# Side-chain changes in a minibinder for biotin carboxyl carrier protein

The target was the biotin carboxyl carrier protein of acetyl-CoA carboxylase from Nonomuraea.

Target sequence: MNDAENLAHQLVTLLRQLPETPTRIRVQQGSNSLEVEWPDTATGPARPAPATEALDAPDDGAERMECVRAPMIGTFYRAAKPGAPPFVEEGAEVVAGQQVGVIESMKLMTPIETKCSGIVRRILVPDATSVEYDHPLIEIAMEG

Starting binder: SIYFMKFKTFLKFAKSRKRLKNVRIRVLAPKSGFPMEIEWKSASQKTLIALYNALEQMLRNLGIKPEDVYVMVEAEDN

The two are predicted to dock like this:
Amino acid sequence: MNDAENLAHQLVTLLRQLPETPTRIRVQQGSNSLEVEWPDTATGPARPAPATEALDAPDDGAERMECVRAPMIGTFYRAAKPGAPPFVEEGAEVVAGQQVGVIESMKLMTPIETKCSGIVRRILVPDATSVEYDHPLIEIAMEG
Amino acid sequence: SIYFMKFKTFLKFAKSRKRLKNVRIRVLAPKSGFPMEIEWKSASQKTLIALYNALEQMLRNLGIKPEDVYVMVEAEDN
């Protein structure tokens, strides 16, 4: 049995169990990848204007959020060492360049800094938790 | 809002929600290099619970231990 046929079979089996059809699903395993999209389920057409960048903030009162993401695979820690106070807590003000955590990978400690200023809305990853590249760690509310 | 959790915690998360809008769910298995991404315009609690059960079965069939799996949920909260 080849791996691509097994992956597709597992995906179809998963999709059949869902009460609501997703708009998109993507699965990758090694060199095999499958993507399925249901365009008619989108509210408002998918209007990808890939060359168009929106410069305006939303006017509907939505809070602007940015996410501090893991720059590498490793173990995320909220404090410099066990028993130390966390670098930041929910509700804390942070400034661009401020350290908000650390990731340990292969015995190396990499400081994690926010790229934006704002208020820590939510800490998404518990202390001492394994994370992958680009995992969201901390949600920051930005106010202009 | 963005949530990151271990796979087993996803069931508890799903049971705590009524409905998520513009939801994107990423399933990550670092040891296996298995990324999956699923999006809904709107997903009910029933769908989230069904996803958990279906994922558990799929991961087992692929030989991926659920203990090594993480789930990221990106969605609009009510």

All structures and binding changes here were computed, not measured.

## 1. I2H

When I2H was introduced, the predicted complex was tighter. Ile2, in the binder's first strand, had rested against target Pro136, whereas His2 found no steady partner. The binder also shifted on the target, so the gain may have come from its new placement. This variant became the template for further substitutions.

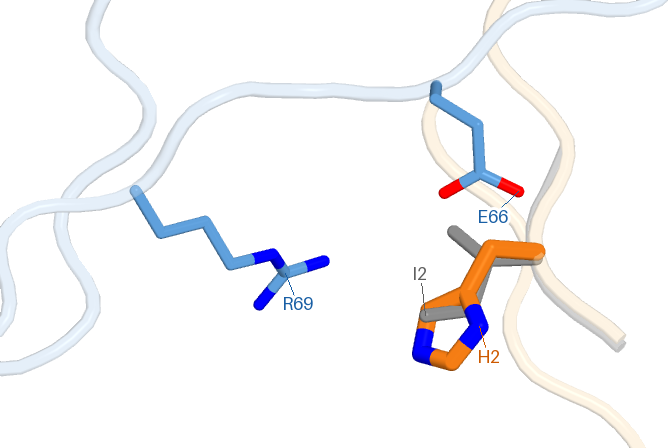
I2H near target Glu66 and Arg69, with the old binder overlaid on the new pose (old side chain gray, new orange, target residues blue). Here and below, any dashes link polar atoms that lie close in one sampled model; the discussion ignores those that don't recur across predictions.

## 2. E39V

The interaction made by the E39V variant kept about the template's predicted strength. Glu39, in the binder's fourth strand, had formed a salt bridge with target Arg24. Valine gave that up but retained the packing on Arg24 and the backbone hydrogen bonds to target Thr23 and Arg24. The pose moved and binder Glu37 gained a salt bridge to target Arg26, possibly compensating. The template stayed.

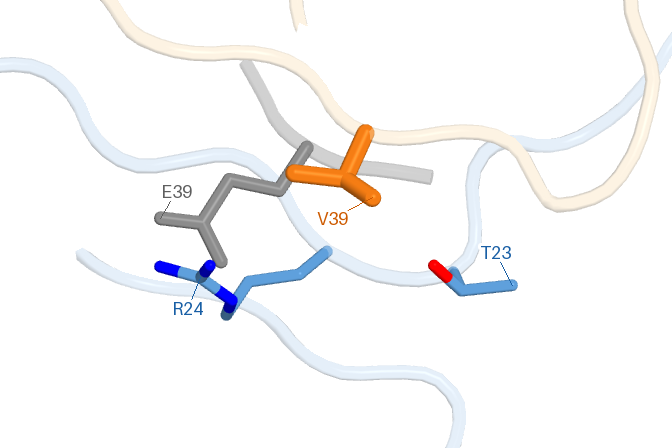
E39V beside target Thr23 and Arg24.

## 3. A50S

A50S was predicted to be binding-neutral and was not kept. Both small side chains lay against target Pro19 from the binder's second helix, and the added hydroxyl found no hydrogen bond across the interface.

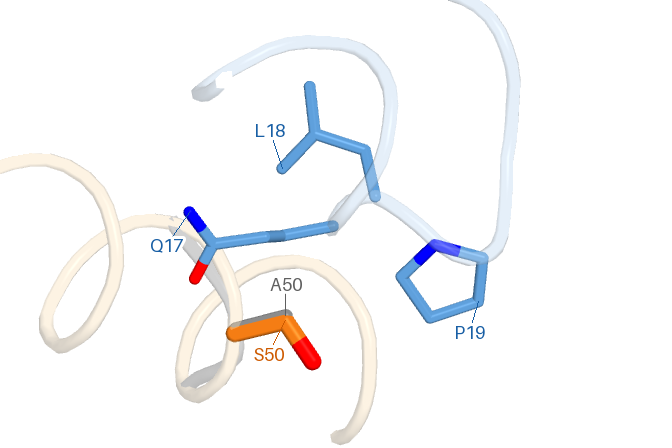
A50S with target Gln17, Leu18 and Pro19, the old binder overlaid on the new pose.

## 4. W40L and T47V

When W40L and T47V were introduced, the modelled complex was far weaker, and the binder could not be placed reliably. Trp40, in the fourth strand, had covered target Leu18, Glu20 and Pro22 and hydrogen-bonded to the Glu20 backbone. Thr47, in the second helix, had also hydrogen-bonded to Glu20. Neither new side chain can make such bonds, and leucine covers less surface. Either substitution could have been responsible, and both were dropped.

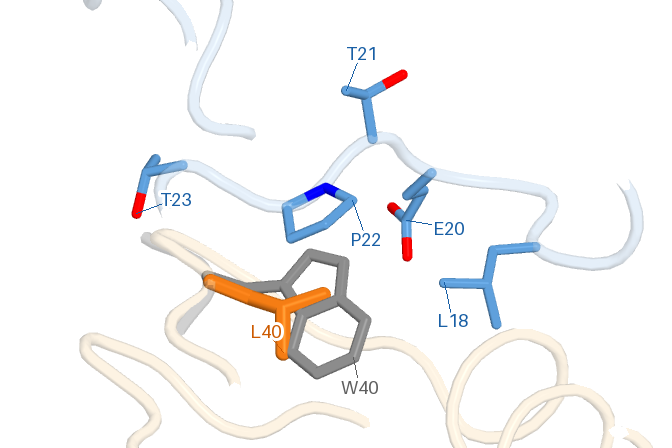
W40L overlaid on the earlier pose, with target Leu18, Glu20, Thr21, Pro22 and Thr23.

## 5. K6R and E39V

The interaction made by the K6R/E39V variant gained predicted strength over the template. In the first strand, Lys6 had lacked a steady partner, but Arg6 formed a salt bridge with target Glu132. Val39 again kept the strand pairing while losing the bridge to target Arg24. Since E39V alone had been neutral, the arginine was the likelier source of the gain. Both substitutions entered the template.

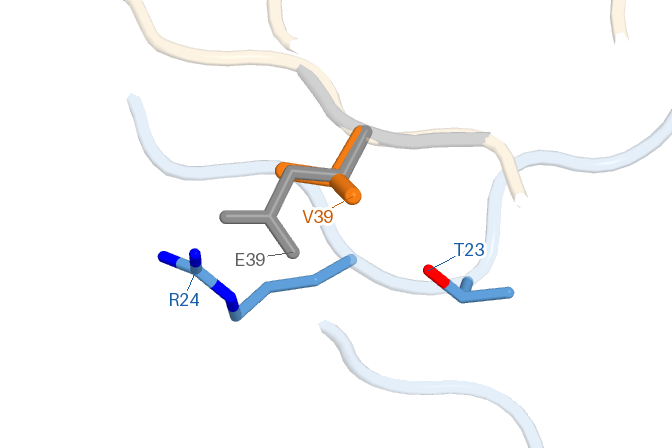
E39V with target Thr23 and Arg24, the old binder overlaid on the new pose.

## 6. E37W

E37W was about neutral for predicted binding. This fourth-strand position traded a salt bridge with target Arg24 for packing against target Arg24 and Arg26, and its backbone stayed paired with Arg26. An aromatic ring can lie well against arginine, perhaps offsetting the lost charge. Glu37 was retained.

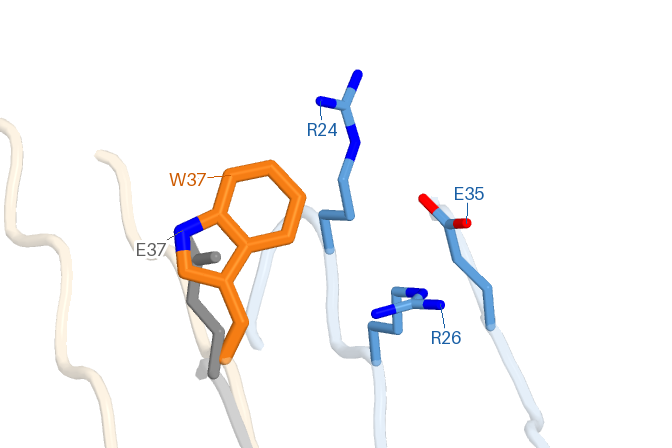
E37W among target Arg24, Arg26 and Glu35.

## 7. F4I and A43G

With F4I and A43G, the predicted complex was essentially no different. In the first strand, isoleucine preserved the backbone bonds to target Pro71 and Ile73 and the packing on target Met72 and Met106. It lost the ring's packing on Ile73 and target Ser105, though binder Tyr70 now met Ile73. Binder residue 43 only grazed target Glu20 in either form. Neither substitution was kept.

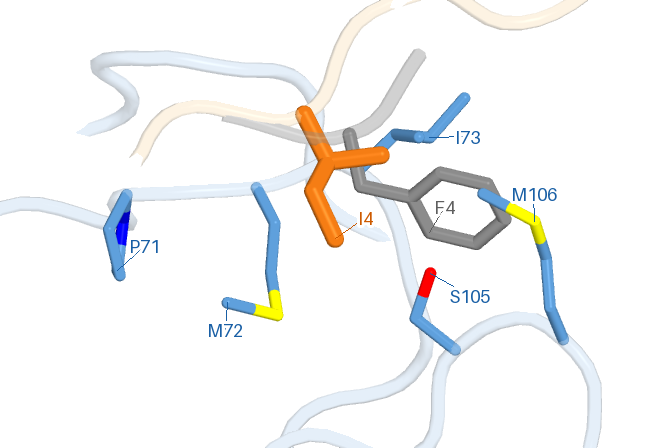
F4I with target Pro71, Met72, Ile73, Ser105 and Met106.

## 8. V39T

The V39T variant roughly matched the template's predicted strength and was set aside. Threonine exchanged packing on target Arg24 for extra hydrogen bonds to target Thr23 and the Arg24 backbone. Glutamate, valine and threonine all preserved the strand pairing, which suggests the backbone mattered most here.

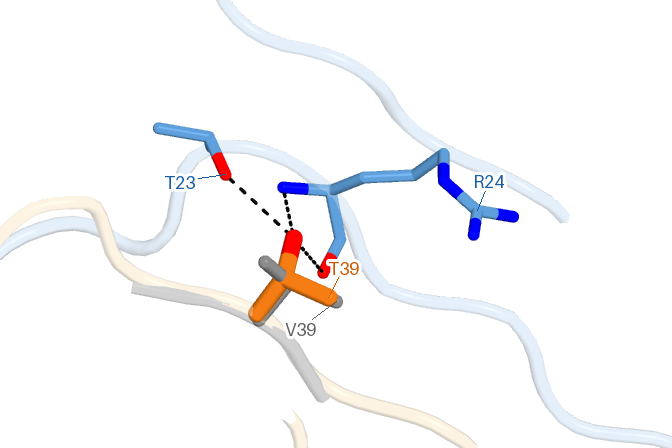
V39T beside target Thr23 and Arg24.

## 9. R17W and P35E

R17W with P35E was a predicted gain for binding. Arg17, in a binder loop, had sat near target Lys115. Tryptophan removed that pairing of like charges without making a steady contact itself. In the fourth strand, Glu35 lost proline's packing on target Gln28 but kept the backbone bond.

Nearby, binder Gly33 gained a backbone bond to target Gly30 and binder Met36 reached target Ile25, while binder Tyr3 met target Tyr133. Less repulsion or a more regular strand could each have helped. The pair was carried forward.

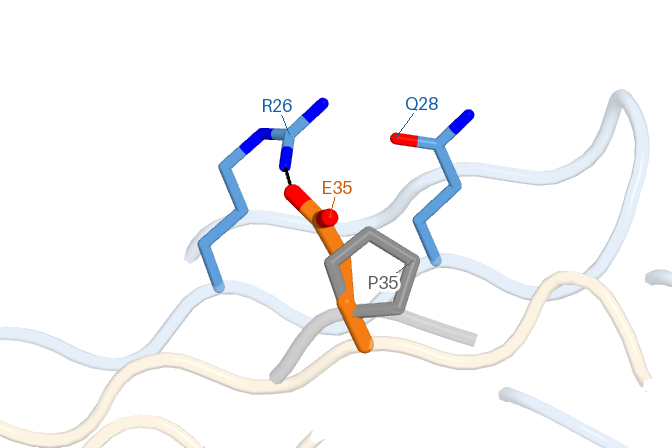
P35E with target Arg26 and Gln28.

## 10. Q57R and M72I

When Q57R and M72I were introduced, the modelled complex was about as tight as before. From the second helix, arginine hydrogen-bonded to target Gln17 as glutamine had. Binder residue 72, in the last strand, had no steady target contact either way. The template was unchanged.

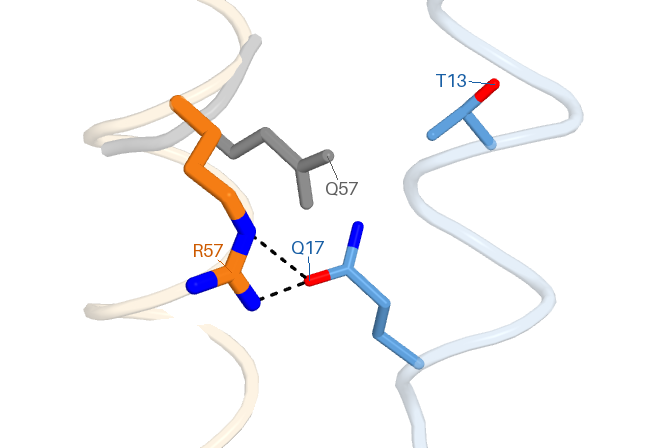
Q57R near target Thr13 and Gln17.

## 11. K46R

The K46R variant held the template's predicted strength and was not adopted. Both residues leaned on target Pro19 from the second helix, a contact that presumably used their similar hydrocarbon stems more than their charged tips.

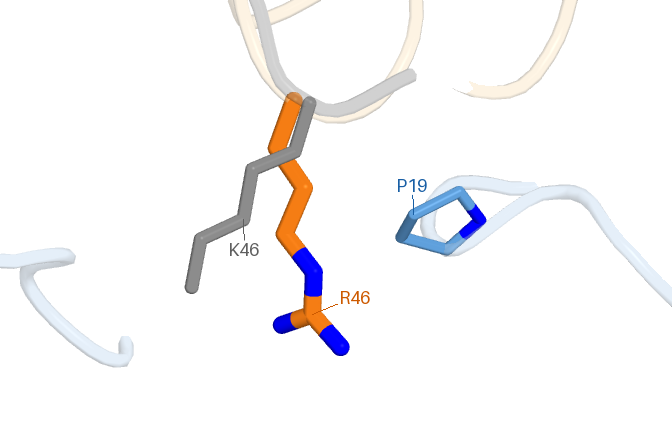
K46R beside target Pro19.

## 12. K8R and K12R

K8R with K12R, both in the first helix, was computed to be binding-neutral. Position 8 never engaged the target steadily. Arg12 kept lysine's salt bridge with target Asp134, lost its packing there and added a hydrogen bond to the backbone of target Tyr133. Both lysines stayed.

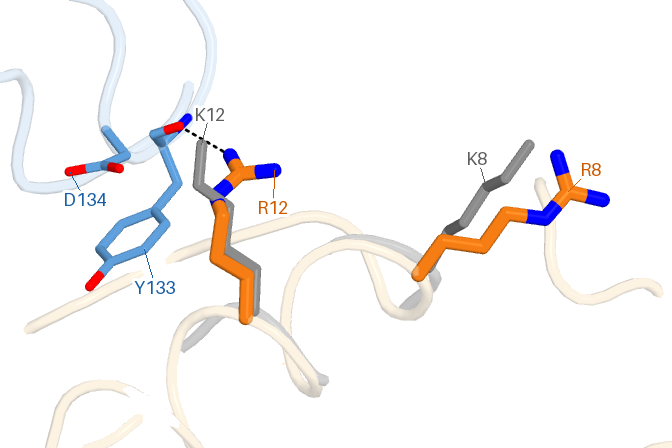
K12R and K8R with target Tyr133 and Asp134.

## 13. K12R

When K12R was introduced alone, the predicted complex was much the same. This time arginine merely brushed target Tyr133 and Asp134. Losing the salt bridge at no clear cost suggests it contributed little. Lys12 remained in the template.

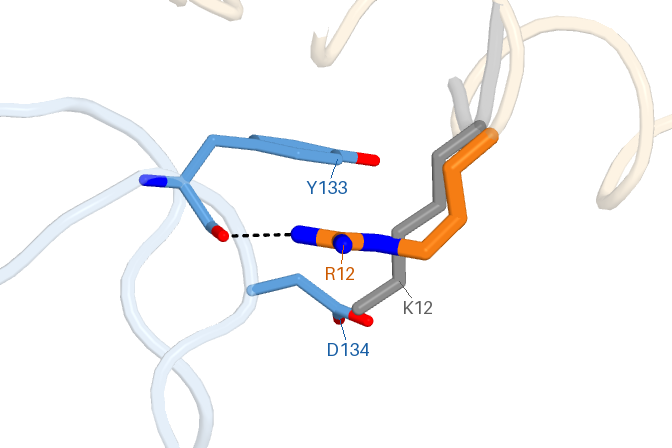
K12R with target Tyr133 and Asp134.

## 14. F4A and E35L

The interaction made by the F4A/E35L variant stayed near the template's predicted strength. Ala4 lost packing on target Ile73 and Met106 but still touched target Met72, and it made backbone bonds to target Pro71 and Ile73. Binder Tyr70 and Met72 now contacted Met106, possibly filling in for the ring. Leu35 kept the backbone bond to target Gln28, so a negative charge seemed unnecessary there. Neither substitution was adopted.

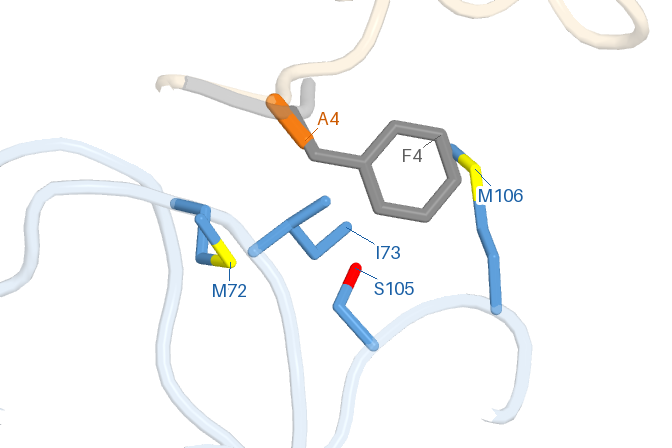
F4A with target Met72, Ile73, Ser105 and Met106.

## 15. T47M and M58Q

T47M with M58Q, both in the second helix, was a predicted loss for binding. Met47 lay against target Leu18, Pro19 and Glu20 but lacked threonine's hydrogen bond to Glu20. Binder Arg19 also lost its salt bridge to Glu20, and binder Trp40 its packing there. Met58 had packed against target Gln10, whereas Gln58 only skimmed Gln10 and target Leu14. Disruption around Glu20 is a plausible cause, though the two effects could not be separated. Both were discarded.

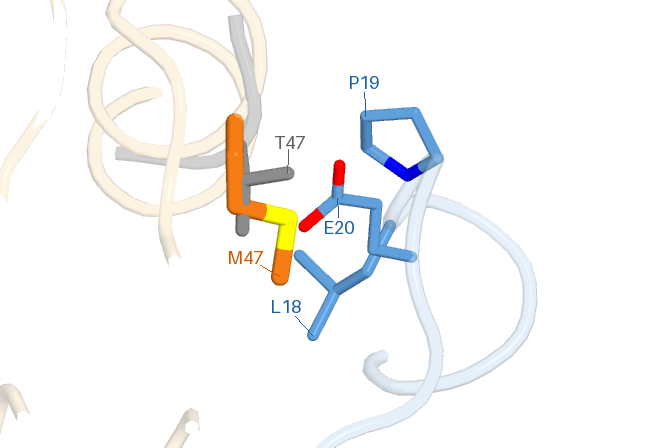
T47M with target Leu18, Pro19 and Glu20.

## 16. R6K and E35P

When R6K and E35P restored two starting residues, the predicted complex was far weaker. Lys6 still bridged to target Glu132, so that bridge alone could not explain a preference for arginine. Pro35 kept the backbone bond to target Gln28 and regained packing on it. However, binder Gly33, Met36 and Tyr3 lost their contacts with target Gly30, Ile25 and Pro71, respectively. Proline's rigid backbone may have limited strand pairing, but neither reversal was tested alone. The template stood.

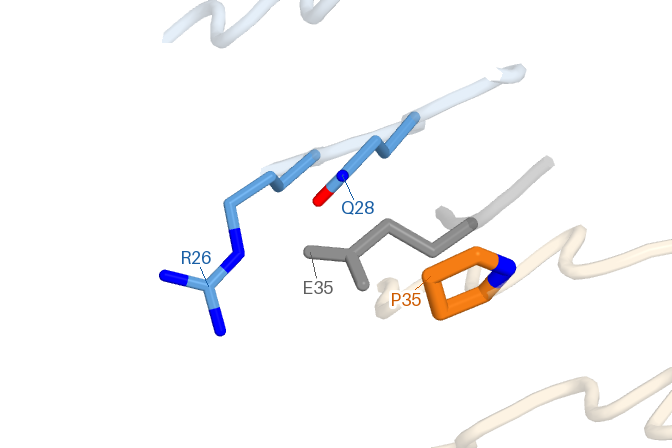
E35P with target Arg26 and Gln28.

## 17. F4I and N78H

The interaction made by the F4I/N78H variant lost predicted strength against the template. Ile4 retained the packing on target Met72, Ile73 and Met106. At the binder's C-terminus, where asparagine had no steady partner, His78 just grazed target Pro50, Ala51 and Thr52. These contacts did not explain the loss, and neither substitution was kept.

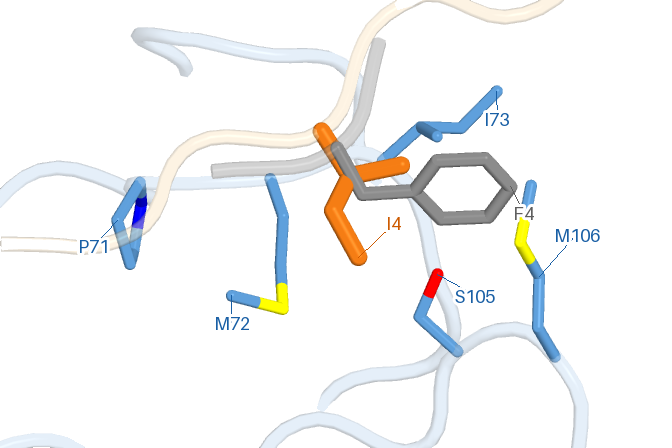
F4I with target Pro71, Met72, Ile73, Ser105 and Met106.

## What the predictions favor

The best design was variant 9, carrying I2H, K6R, R17W, P35E and E39V. It was predicted to bind far better than the starting binder.

Final binder: SHYFMRFKTFLKFAKSWKRLKNVRIRVLAPKSGFEMEIVWKSASQKTLIALYNALEQMLRNLGIKPEDVYVMVEAEDN

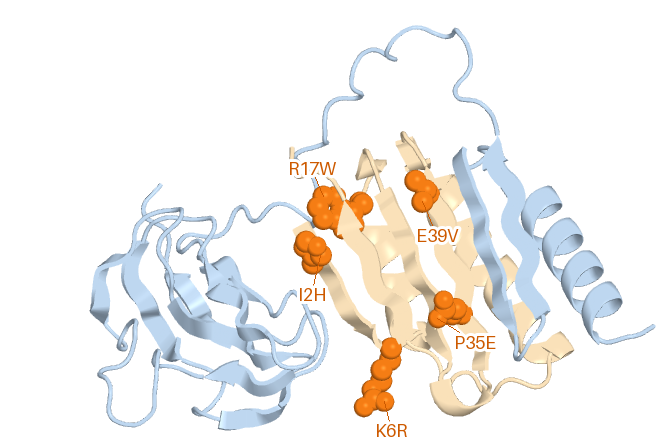
The final complex, with the target pale blue, the binder pale orange and side chains that differ from the start as orange spheres.

The predictions favored a binder strand, residues 33 to 39, paired along the target from Thr23 to Gly30. Hydrophobic Phe34, Met36 and Ile38 covered target Pro22, Ile25 and Val27, although they were never varied. Binder positions 35, 37 and 39 accepted both charged and nonpolar side chains.

Around target Glu20, the favored arrangement combined a large aromatic hydrogen-bond donor, binder Trp40, with a small hydroxyl-bearing residue, binder Thr47. Both variants that replaced Thr47 fared worse, each alongside another substitution. The second helix also laid nonpolar Leu51, Ala54 and Leu55 against target Leu14.

At the other patch, the models favored histidine over isoleucine at binder position 2 and arginine at position 6, facing target Glu132. Position 4 kept its backbone pairing with target Ile73 whether its nonpolar side chain was large or small.

The predictions argued against stripping hydrogen bonds from target Glu20 and, less certainly, against proline at binder position 35 or a positive charge near target Lys115.